# Substitutions in a minibinder against a HicB-like antitoxin

The starting design is a 91-residue minibinder that lays several β-strands against its target, a HicB-like antitoxin domain-containing protein from Eubacteriales.

Target sequence: MKVAYYAVFNYDEYDPSEKKYGISILFPDIPAANTCARSEKEGLAMALDVLQLTLIDEDPTSYPQASPLEKISLKEHEKAILIQYDTKQIDSSKFKFF

Starting design: MLEVRIDGDLVYVYFEHDGVRLNIVADLERNEVRVESNDPGIEVIVKVVPVPPSAKLVASKSVRNDDYHVLVSVYREGDIIYVKVKVRDLN

Predicted starting complex, target first:
Amino acid sequence: MKVAYYAVFNYDEYDPSEKKYGISILFPDIPAANTCARSEKEGLAMALDVLQLTLIDEDPTSYPQASPLEKISLKEHEKAILIQYDTKQIDSSKFKFF
Amino acid sequence: MLEVRIDGDLVYVYFEHDGVRLNIVADLERNEVRVESNDPGIEVIVKVVPVPPSAKLVASKSVRNDDYHVLVSVYREGDIIYVKVKVRDLN
């Protein structure tokens, strides 16, 4: 099954000269899915991971409807990045739930 | 307030809301969790349960190191607090 949601990357506190978690990342359609990153490259990986982690134990019929880009409000220093994966490619044995 | 940290194979979660304080430790190697509360009147039930659709998300935090990505989500429905700890092994 293909999964795709926009993540909003916020750069308000990002300083590329520092190795700090200055990029904040959230998914407008999935309030529980949020993370942060020290670079955009790390952020793409972190966003993919947190999206999978949020949805892995949910029934696909309960996944929220994905908002199209035009419905996503962006502030200055924000950008929307489409995060997608195929659920058939996930190794569920790597996940634990408590 | 929700704080999450990873130390080796242990995940430490601190949650504080409306005077309730919870300390949760998940042992990722032993697949065990223990919960401590500041209020002996709080009943703690440790098992994986579905969160009711009517429960509201109160807090969510994720942390990652080289070995694990951890997501903690806290929901509330009336007097019941649901804490979910999800862990992905990155190796």

All structures, and all verdicts on whether a substitution strengthens, weakens or maintains binding, are computed rather than measured.

Strand 8 of the binder pairs its backbone with the target's C-terminal segment, Lys94 to Phe98. Side chains from strands 6 to 8 cover a helical face of the target, where nonpolar Met46, Val50 and Leu53 lie near acidic Asp49, Asp57 and Glu58. Strand 6 also reaches the target loop containing Pro31 and Ala32. Each trial alters the working design, meaning the best variant so far, and is compared with it.

## Trial 1: Arg88→Glu

With Arg88→Glu, on strand 8, predicted binding is weaker. Arginine forms a salt bridge with target Asp49 and a hydrogen bond to target Gln52. Glutamate loses both and brings its negative charge close to Asp49, although it still touches target Phe95. Repulsion probably contributes, and the binder's tail also loses contacts with target Lys94. Arg88 stays.

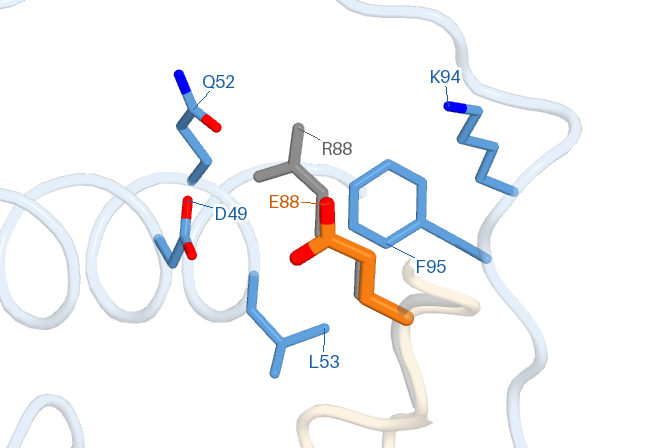
Arg88→Glu with the old side chain in gray, the new one in orange, and target residues including Asp49, Gln52 and Phe95 in blue. Dashes in these pictures mark polar contacts in a single prediction; the text follows the consensus of the predictions, so the two can differ.

## Trial 2: Ala26→Lys

Ala26→Lys, on strand 3, scores below the working design and is dropped. Either residue touches target Phe98, but with lysine present, binder Leu28 and Asn31 lose their hydrogen bonds to target Lys96. A long, charged side chain may be hard to fit here without disturbing its neighbors.

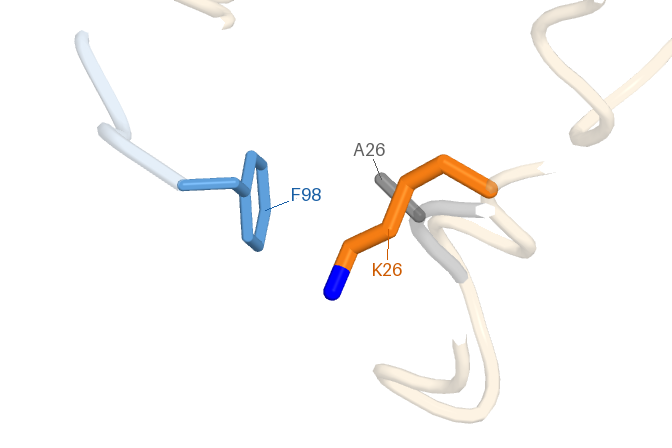
Ala26→Lys beside target Phe98.

## Trial 3: Val58→Leu

Val58→Leu leaves predicted affinity essentially unchanged. Neither side chain at this strand 6 position makes lasting contact with the target, so the added carbon probably has nothing to engage. Binder Asp89 stops resting against target Lys94, without evident cost. Valine is retained.

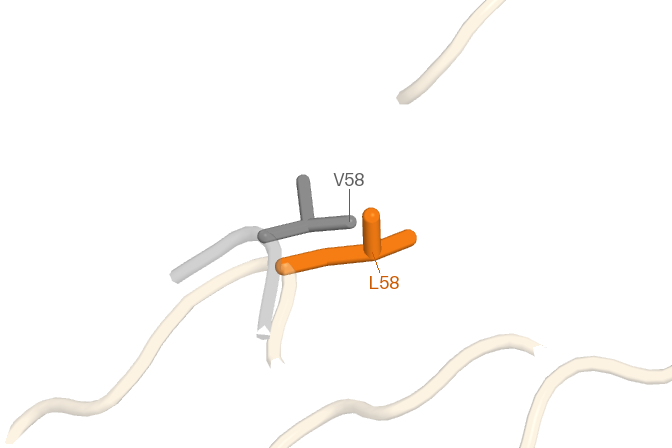
Val58→Leu, with no target residue near enough to be drawn.

## Trial 4: Leu71→Phe

Predicted affinity falls with Leu71→Phe, on strand 7. Leucine sits against target Leu53 and Thr54, whereas the ring leaves Thr54 and touches target Ala32, Val50 and Leu53. Meanwhile, binder Ser62 loses its hydrogen bond to the backbone of target Asn34, and binder His69 parts from target Val50. The rigid ring seems to gain its contacts at its neighbors' expense, and leucine stays.

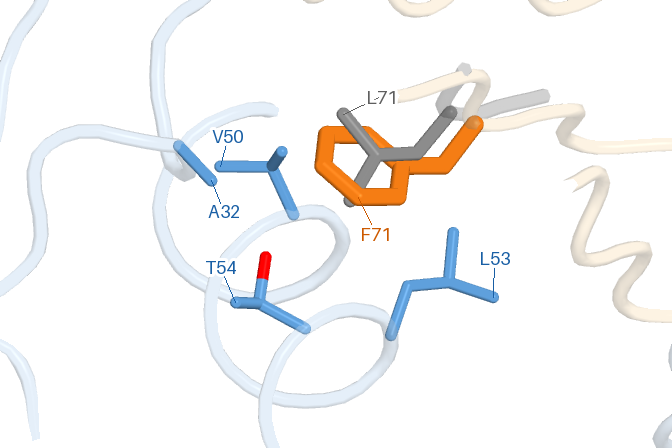
Leu71→Phe among target Ala32, Val50, Leu53 and Thr54.

## Trial 5: Leu57→Tyr

Leu57→Tyr, on strand 6, scores about level with the working design. Tyrosine covers target Pro31 and Ala32 as leucine does, and adds hydrogen bonds to target Asn34 and the Pro31 backbone. These may only repay the cost of displacing water, or offset the lost contact between binder His69 and target Val50. The substitution is not adopted.

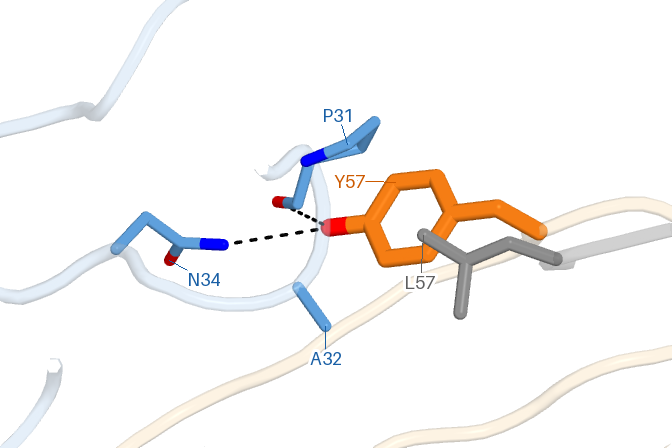
Leu57→Tyr with target Pro31, Ala32 and Asn34.

## Trial 6: Val70→Ser

Val70→Ser is expected neither to help nor to hurt. Both residues only graze target Leu53 from strand 7, which may explain why exchanging a nonpolar side chain for a polar one matters so little. Valine remains.

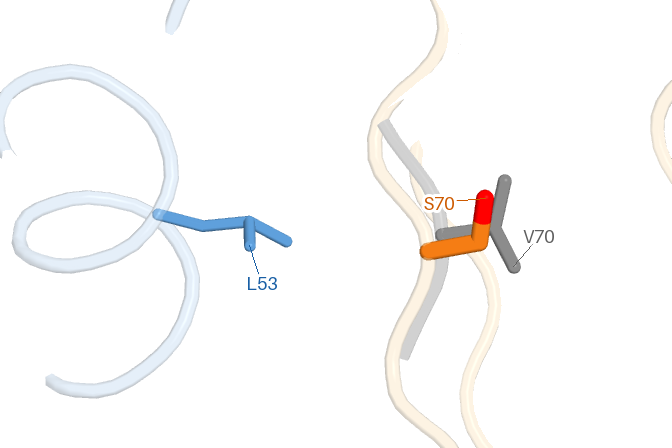
Val70→Ser near target Leu53.

## Trial 7: Lys86→Tyr

Predicted binding is far weaker with Lys86→Tyr, on strand 8. Lysine lies along target Leu53 and Phe97, hydrogen-bonds to the backbone of target Thr54 and pairs its charge with target Asp57. The tyrosine variant cannot be placed reliably on the target, so its contacts are unknown. A bulky ring may not fit the space through which a flexible chain can thread. Lysine is kept.

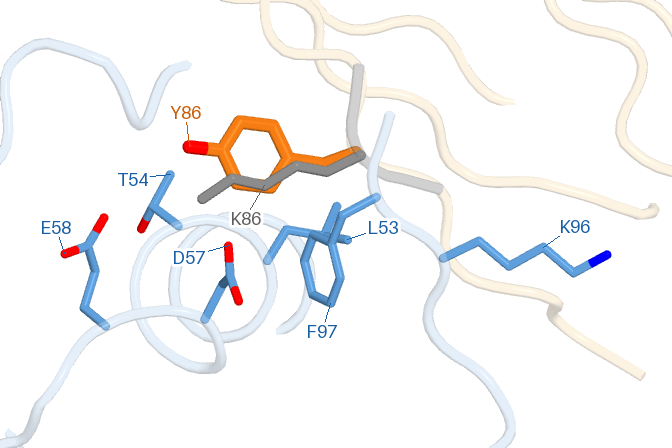
Lys86→Tyr with target residues including Leu53, Thr54, Asp57 and Phe97.

## Trial 8: Leu57→Arg

Leu57→Arg scores far below the working design and is discarded. Arginine still touches target Pro31 and Ala32, and binder Val33 even gains contact with target Phe98, so the contacts do not explain the loss. Since leucine and tyrosine are both tolerated, one possibility is that a positive charge is costly against this nonpolar loop.

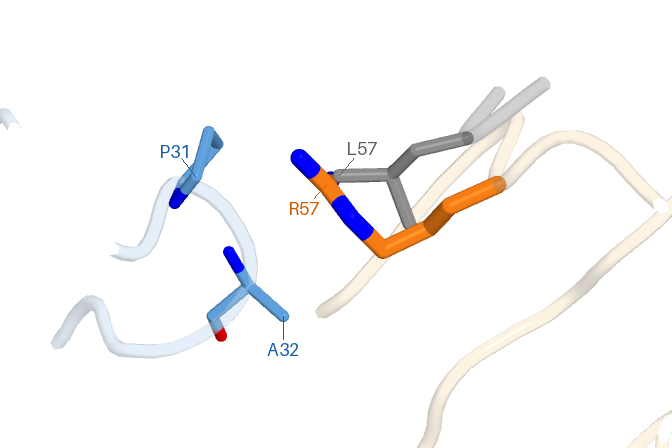
Leu57→Arg beside target Pro31 and Ala32.

## Trial 9: Val85→Trp

Val85→Trp, on strand 8, is expected to hurt binding. Tryptophan keeps valine's side-chain contact with target Phe98 but loses the backbone hydrogen bond to it. Phe98 instead pairs with binder Val48 and touches binder Asn31 and Val33, while Asn31 loses its bond to target Lys96. The large indole appears to disturb the end of the strand pairing, and valine stays.

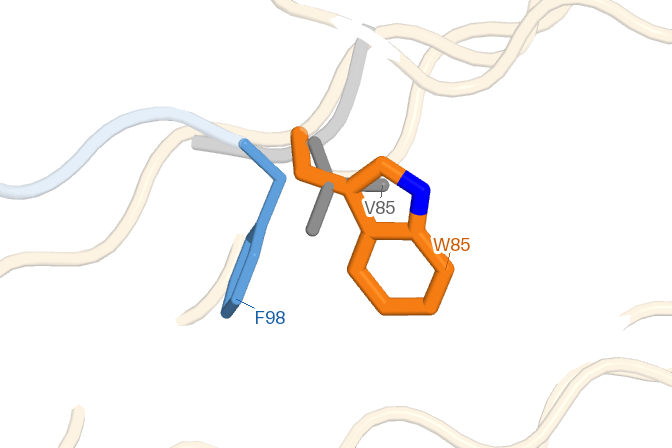
Val85→Trp next to target Phe98.

## Trial 10: Arg88→Leu

Predicted affinity rises with Arg88→Leu. Leucine gives up the salt bridge to target Asp49 and the hydrogen bond to target Gln52, and nestles against target Asp49, Leu53, Lys94 and Phe95. Binder His69 leaves target Val50 and hydrogen-bonds to Asp49. Nonpolar packing seems to be worth more here than arginine's polar contacts, perhaps because the aspartate finds another partner. Leu88 enters the working design.

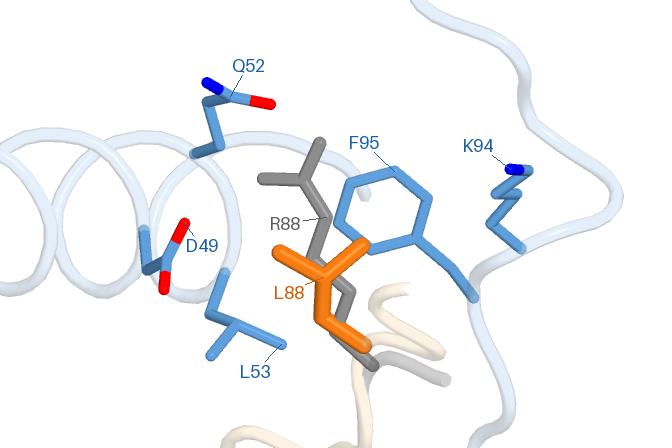
Arg88→Leu among target Asp49, Gln52, Leu53, Lys94 and Phe95.

## Trial 11: Leu88→Val

Shortening the new residue by Leu88→Val weakens predicted binding. Valine still meets target Leu53, Lys94 and Phe95 but no longer reaches Asp49. This suggests that reach matters as well as nonpolar character, and leucine is retained.

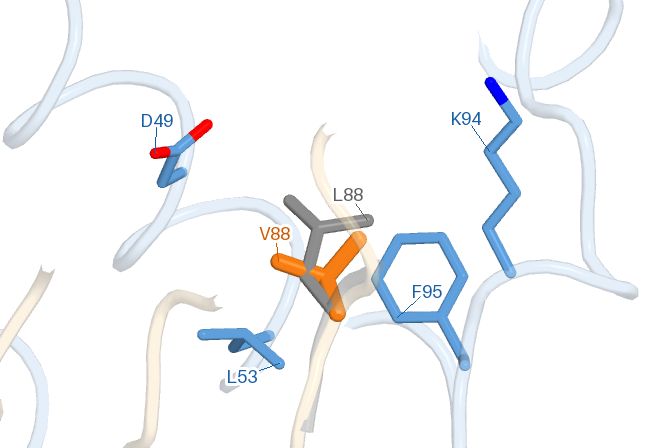
Leu88→Val with target Asp49, Leu53, Lys94 and Phe95.

## Trial 12: Lys86→Leu

Lys86→Leu makes little difference to predicted binding. Leucine preserves the packing against target Leu53 and Phe97, but loses the salt bridge to target Asp57 and the hydrogen bonds to the helix backbone. Elsewhere, binder Ser60 gains a hydrogen bond to target Asn34. Set beside the tyrosine result, this suggests that fit matters more than charge at this position. The working design keeps lysine.

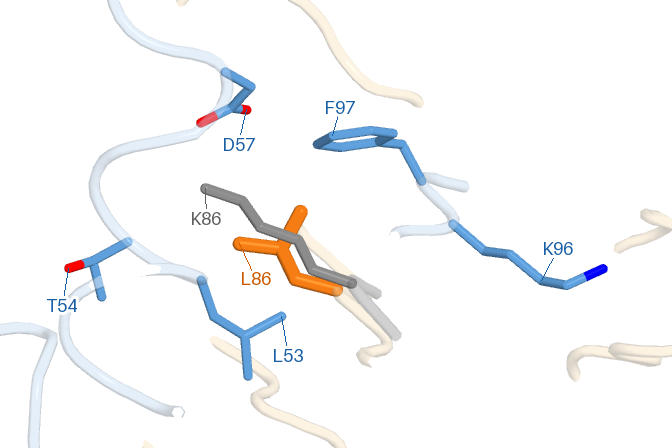
Lys86→Leu with target residues including Leu53, Asp57 and Phe97.

## Trial 13: Lys84→Arg

Predicted affinity holds steady with Lys84→Arg, on strand 8. In the working design, lysine forms a salt bridge with target Asp57, and arginine extends this to Glu58. Either positive side chain seems adequate for this acidic loop, so lysine remains.

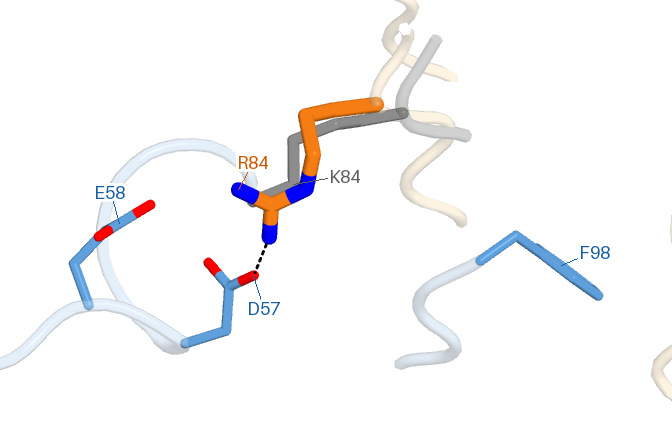
Lys84→Arg near target Asp57, Glu58 and Phe98.

## Trial 14: Ala26→Val

Ala26→Val scores about the same as the working design and is not carried forward. Valine touches target Phe98 just as alanine does, with no losses nearby of the kind seen with lysine. The site appears to accept a little more nonpolar bulk without rewarding it.

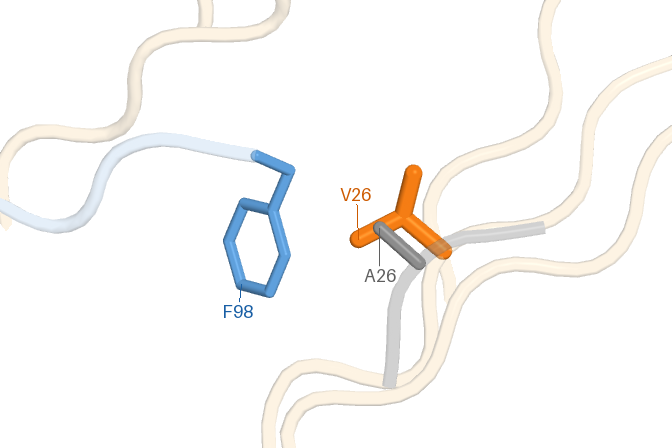
Ala26→Val beside target Phe98.

## Trial 15: Ser73→Glu

Ser73→Glu, on strand 7, is expected to help binding. Serine scarcely reaches target Ala32, whereas the longer glutamate rests against it, and binder Ser60 gains a hydrogen bond to target Asn34. Glutamate forms no salt bridge with the target, so the benefit may come from a closer fit at this loop, and the role of its charge is unclear. Glu73 joins Leu88 in the working design.

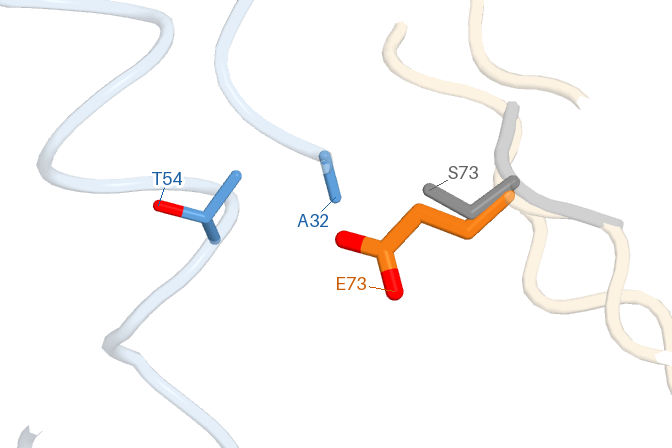
Ser73→Glu with target Ala32 and Thr54.

## Trial 16: Ser62→Phe

With Ser62→Phe, on strand 6, predicted binding is stronger. Serine's hydrogen bond to target Thr35 gives way to a ring lying across target Met46, Asp49, Val50 and Leu53. Binder His69 loses its contact with Met46 and its hydrogen bond to Asp49, while binder Val87 gains contact with target Phe98. Covering the largely nonpolar helix face probably outweighs the lost interactions. Phe62 is adopted.

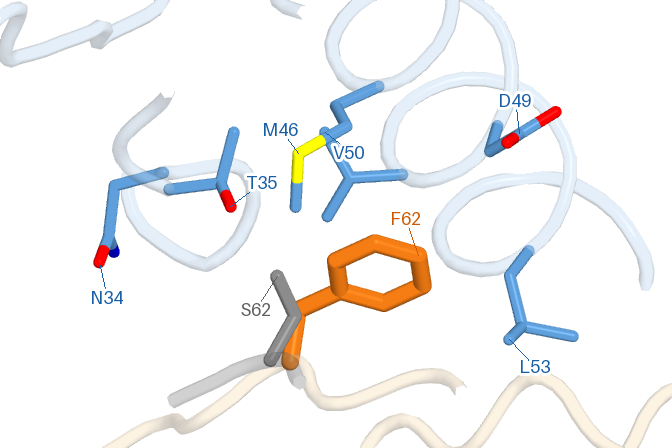
Ser62→Phe with target residues including Thr35, Met46, Asp49, Val50 and Leu53.

## Arg88→Leu, Ser73→Glu and Ser62→Phe together

The best design of the series carries these three substitutions. It scores far above the starting design, and its interface is predicted with confidence.

Final design: MLEVRIDGDLVYVYFEHDGVRLNIVADLERNEVRVESNDPGIEVIVKVVPVPPSAKLVASKFVRNDDYHVLVEVYREGDIIYVKVKVLDLN

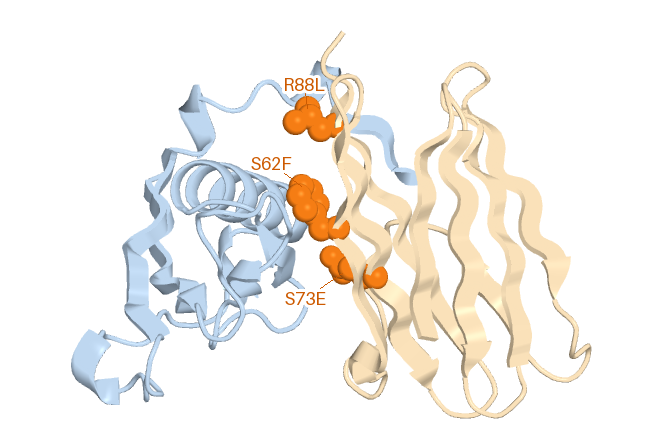
The final complex, with the target in pale blue, the binder in pale orange and the side chains that differ from the start as orange spheres.

## What this target wants from a binder

The predictions favor a binder that pairs a strand with the target's C-terminus, here through the backbones of binder Val85, Val87 and Asp89. Beside target Phe98 they favor compact nonpolar residues: valine at binder position 85, and alanine or valine at 26.

Around the target helix, they favor nonpolar side chains sized to each site, with phenylalanine at binder position 62 and leucine at 71 and 88. In the final model, Leu88 rests against the adjoining target Lys94 and Phe95. Binder position 86 accepts lysine or leucine, and 84 accepts lysine or arginine opposite the target's acidic loop. Near target Ala32, the preference is for leucine or tyrosine at binder position 57 and glutamate over serine at 73.

The predictions argue most strongly against tyrosine at binder position 86 and arginine at 57. They also disfavor phenylalanine at 71, tryptophan at 85, lysine at 26, and glutamate or valine at 88. Overall, they favor closer packing where there is room for it, with the strand 8 pairing left intact.